Edits to a minibinder against PrtN

The target was the pyocin activator protein PrtN from Pseudoalteromonas, possibly a single domain of it. The site comprised an N-terminal strand, a C-terminal strand and neighboring helices rich in nonpolar residues. The binder was an 87-residue minibinder that paired its own strands with the target's and laid helices across the adjoining surface.

Target sequence: MTTLNLSIPAPILTFEAYAQLTGEKTRDIINAVAVGKLPVYIPPHPPTQNTARVKKYINVLAIYIAAAESANIELNIA

Starting binder sequence: SSTTYTLTFFPDPEGNTWTIQLSVRDEGADEEEEQEALAEALYRFLTHIRFKRILEQFAELFRQMPNLSERSRRIKERVEELIRELS

All structures and outcomes below were computed, and none was tested experimentally. Each mutant was made from the running best, initially the starting design, and compared with it. Residues belong to the binder unless marked as the target's.

1. F45N+R50S was predicted to bind worse. F45, in the first helix, had covered target Y64, A67, A68 and I73, whereas the loop residue R50 only grazed target T22. The mutant had no reliable placement. Putting a small amide on a nonpolar patch was the likelier cause, although the edits were not separated.

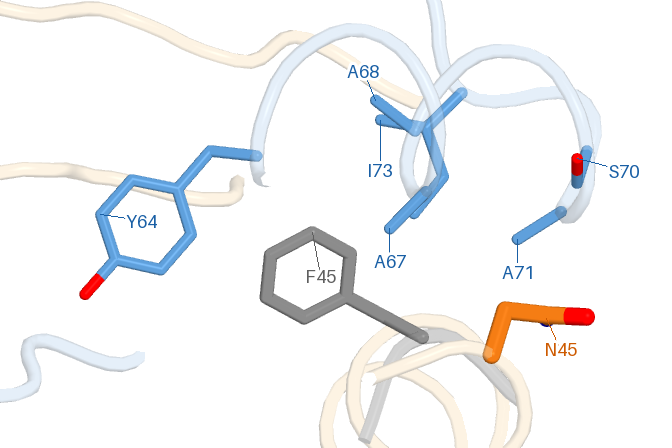
F45N, overlaid on the earlier pose near target Y64, A67, A68 and I73, with the old side chain gray, the new one orange and target residues blue. Throughout, dashed lines are the polar contacts of just the one model drawn; the description keeps to bonds found in a majority of the models.

2. The calculation disfavored I49T+L86A. I49, in the first helix, had rested against target I63, Y64 and A67, while L86, in the third, scarcely reached target G23. The binding mode became uncertain. Threonine may have been too small and polar for this patch, but shortening L86 could also have disturbed the binder's fold.

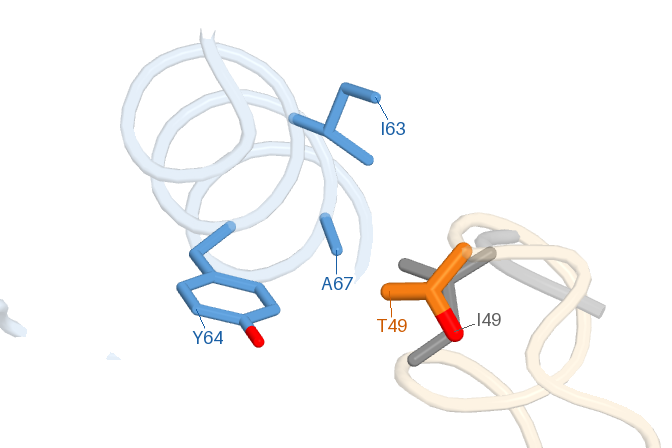
I49T beside target I63, Y64 and A67.

3. T6V+L61M left predicted binding about the same. In the first strand, V6 packed against target E74, which threonine had only brushed. In the second helix, M61 did not keep leucine's contact with target L4. N16 gained backbone hydrogen bonding to target A10, while R25, F51 and F58 lost some packing. Gains and losses may have cancelled, and the edits were not kept.

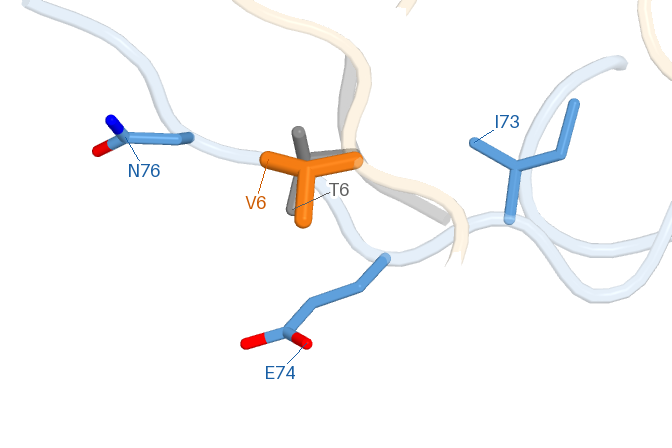
T6V beside target I73, E74 and N76.

4. L42R+H48R was disfavored by the calculation. Both positions lay in the first helix, L42 against target L4 and L6, and H48 against target A67 and S70. No dependable complex was obtained. Burying a charge among leucines would be costly, which suggested L42R as the cause without excluding H48R.

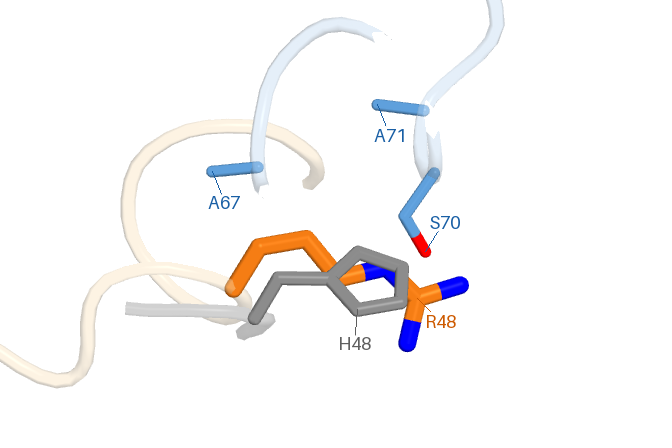
H48R beside target A67, S70 and A71.

5. For E34N+Q35N, the prediction was worse binding. E34, in the first helix, had hydrogen-bonded to the backbone of target M1 and T2 and to the T2 side chain; Q35 had little contact. The mutant could not be positioned with confidence. The shorter, neutral N34 probably could not hold the target's N-terminus as glutamate had.

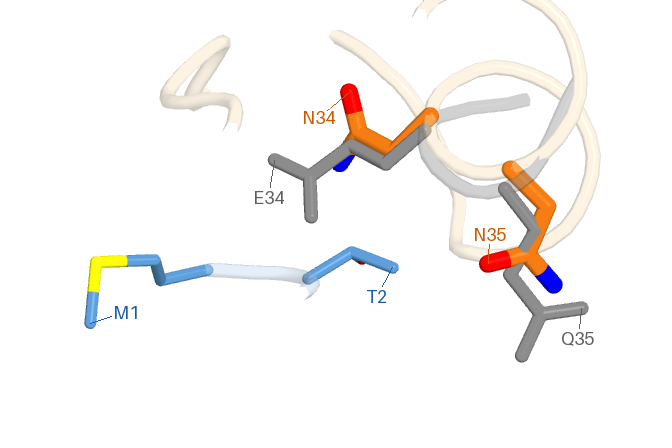
E34N and Q35N beside target M1 and T2.

6. F9L+L61R was predicted to bind far better and became the running best. In the first strand, F9 had packed on target I8 and Y64. L9 kept target Y64, reached target L75 and formed backbone hydrogen bonds with target N76 and A78, suggesting that a smaller side chain let the strands pair further. R61 retained packing on target L4 and added a hydrogen bond to the backbone of target N5, using both its aliphatic stem and its polar tip. Either edit, or both, could have produced the gain.

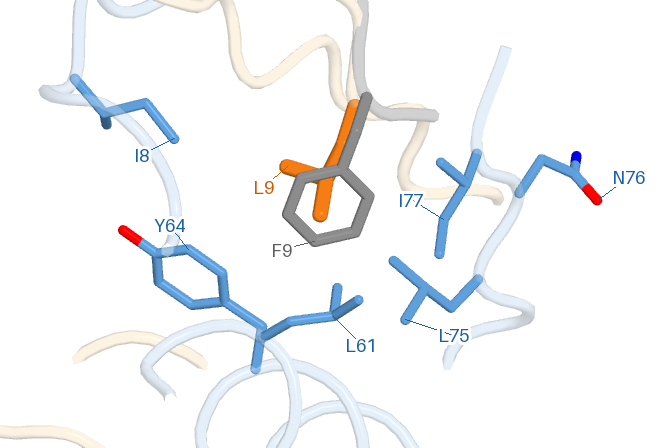
F9L among target I8, L61, Y64, L75, N76 and I77.

7. T19W was predicted to bind worse. T19, in the second strand, had packed against target N5, but tryptophan only skimmed target L6 and S7. Packing shifted elsewhere, with gains at F10 and I20 and losses at I20, H48 and F51. The bulky ring apparently fitted less well than threonine, whose branched shape suits strands.

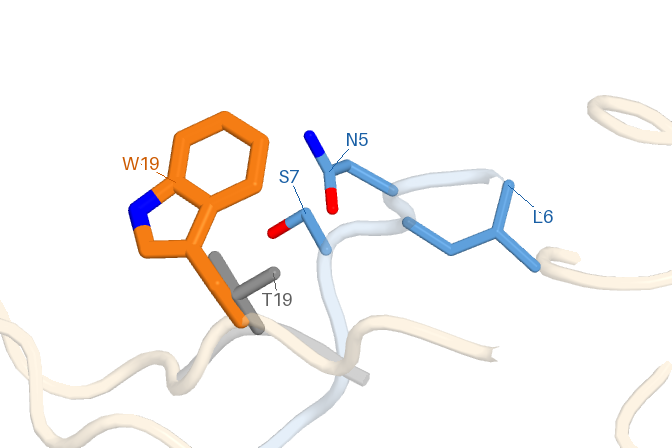
T19W beside target N5, L6 and S7.

8. T6V alone made no appreciable difference to the prediction and was not retained. Like threonine, valine made only marginal contact with target I73, E74 and N76. The two have similar shapes, and the hydroxyl seemed to contribute little.

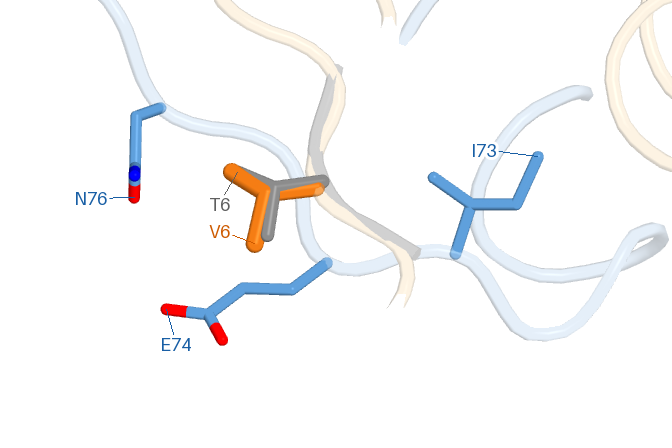
T6V beside target I73, E74 and N76.

9. The calculation favored H48N, which became the running best. Near the end of the first helix, histidine had touched target A67, S70 and A71, while asparagine packed only on target A67. The reduced contact did not explain the gain, though a compact polar group may have suited this spot better than a ring.

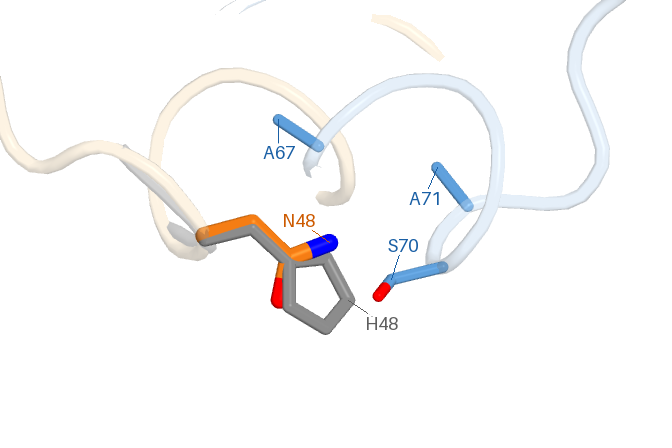
H48N beside target A67, S70 and A71.

10. Predicted binding was worse with F10Y. This first-strand residue went from grazing target A78, the last residue of that chain, to packing against it. The added contact brought no benefit, and the contacts did not reveal why the hydroxyl was unfavorable.

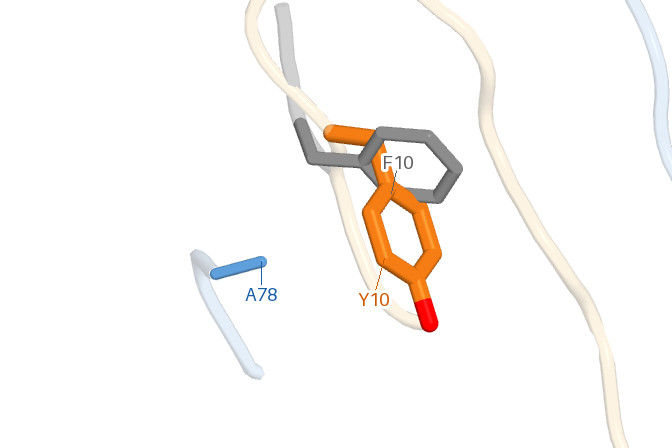
F10Y beside target A78.

11. L7I+F62L was favored by the calculation and was carried forward. In the first strand, I7 preserved the backbone hydrogen bonds to target E74 and N76 and extended its packing from target L75 to target I73. Isoleucine's preference for strands may also have helped. Position 62, in the second helix, had no consistent target contact before or after, but an effect through the binder's fold remained possible.

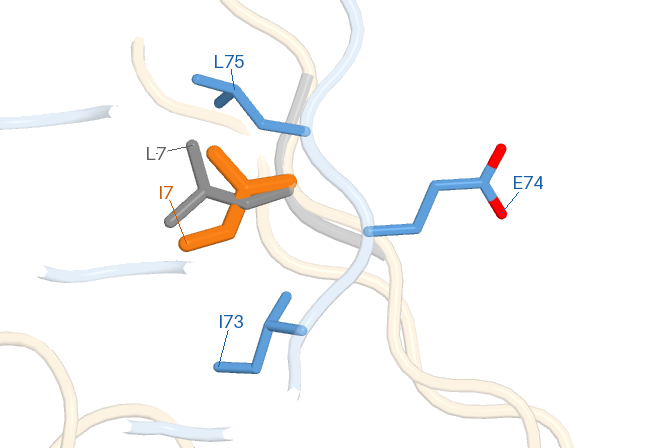
L7I beside target I73, E74 and L75.

12. L9A+I20K was predicted to bind far worse. L9 had packed on target Y64 and L75, and I20, in the second strand, on target I8; both also paired with the target's backbone. The mutant lacked a trustworthy pose. Alanine probably left a gap and lysine brought charge into a nonpolar region, but their separate costs were unknown.

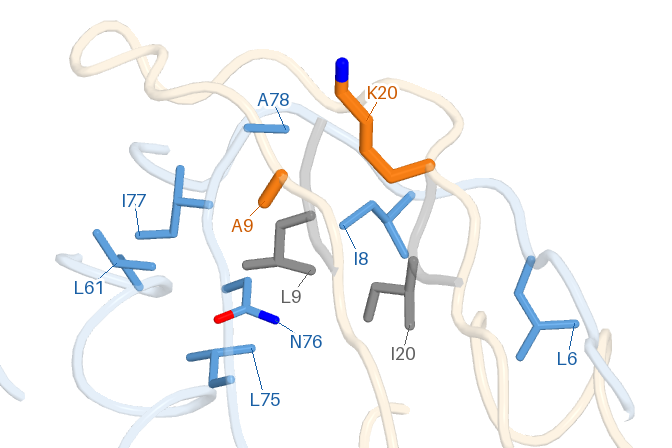
L9A and I20K, overlaid on the earlier pose near target L6, I8, L75, N76 and A78.

13. The calculation strongly disfavored E34S. Serine lost the hydrogen bonds to target M1 and T2 and retained only a faint contact with the latter, while R25 also left target M1. This single edit showed that position 34 mattered, presumably because glutamate's reach and carboxylate secured the target's N-terminus.

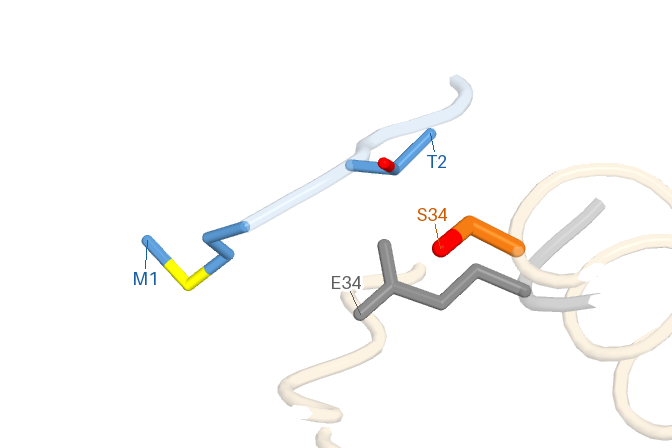
E34S beside target M1 and T2.

14. With F10M, predicted binding was essentially unchanged, and the edit was dropped. Methionine packed against target A78, which phenylalanine had hardly reached. As with tyrosine, closer contact with this terminal residue gave no advantage.

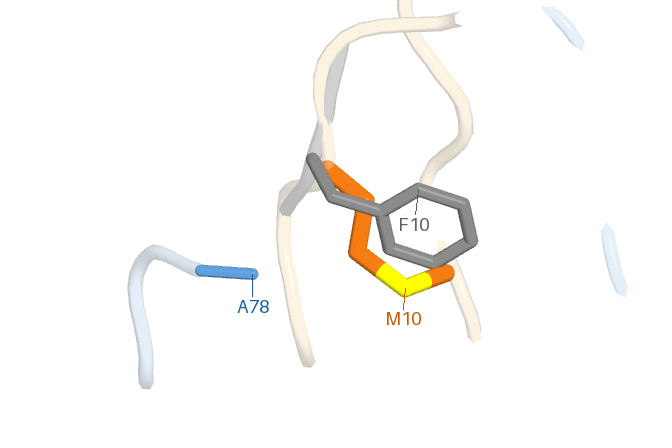
F10M beside target A78.

15. E34D+R61V was predicted to bind far worse. Aspartate kept the charge and a hydrogen bond to target T2, but lost the bonds to the backbone of target M1 and T2. Valine still packed on target L4 but could not hydrogen-bond to the backbone of target N5. Both shorter side chains thus gave up backbone partners, and either loss could have been responsible.

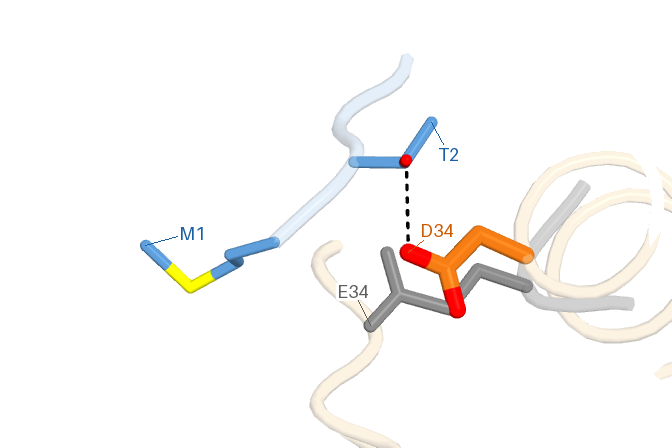
E34D beside target M1 and T2.

16. Y5E+I49L was predicted to bind better and became the running best. In the first strand, E5 kept tyrosine's packing on target I73 and backbone pairing with target E74. L49 touched target I63, Y64 and A67, as isoleucine had. Elsewhere, K52 gained backbone bonding to target T22 and I54 reached target Y64, while F45 and F58 lost some packing. Leucine's greater helix propensity may have helped, but neither edit was tested alone.

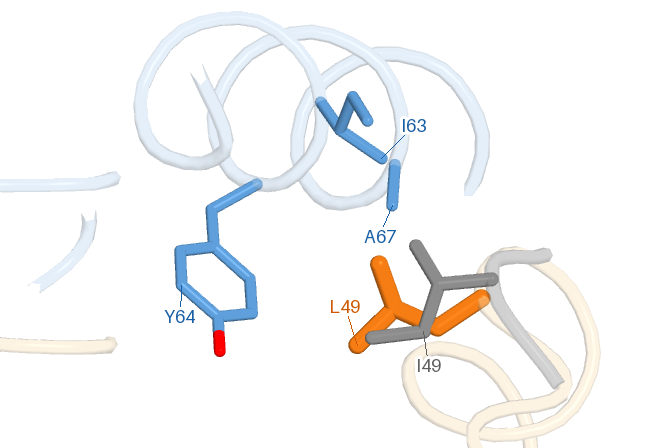
I49L beside target I63, Y64 and A67.

The best design overall carried Y5E+L7I+F9L+H48N+I49L+L61R+F62L. It was predicted to bind far better than the starting design, with a confidently modelled interface in which N48 also hydrogen-bonded to the backbone of target A67.

Final binder sequence: SSTTETITLFPDPEGNTWTIQLSVRDEGADEEEEQEALAEALYRFLTNLRFKRILEQFAERLRQMPNLSERSRRIKERVEELIRELS

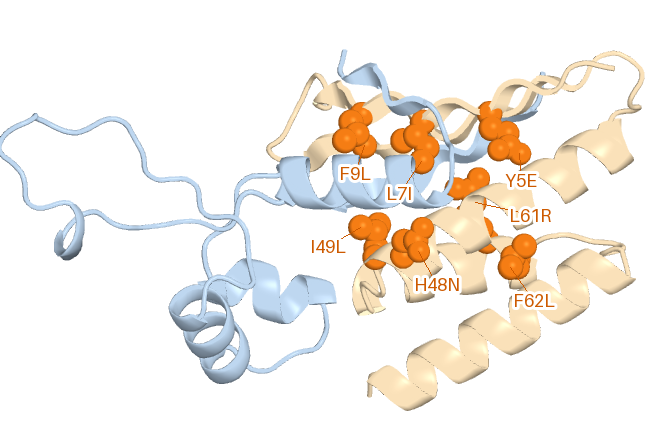
The final complex, with the target pale blue, the binder pale orange and side chains that differ from the start as orange spheres.

The predictions favored a binder that paired with both terminal strands of the target, through positions 5, 7 and 9 along target E74 to A78, and positions 18, 20, 22 and 24 along target T2 to I8. Medium-sized aliphatic side chains suited positions 7, 9 and 20. Nonpolar L38 and L42 covered the target's N-terminal strand, and F45, L49, F51 and I54 covered its helical surface around target L21 and Y64. The favored polar residues were glutamate at 34, asparagine at 48 and, with less direct evidence, arginine at 61, each reaching the target's backbone.

The calculations argued against shortening E34, placing tryptophan at 19 or placing tyrosine at 10. Paired edits also suggested avoiding polar or charged residues at 20, 42, 45 and 49, and alanine at 9. Extra packing from positions 6 and 10 brought no predicted gain.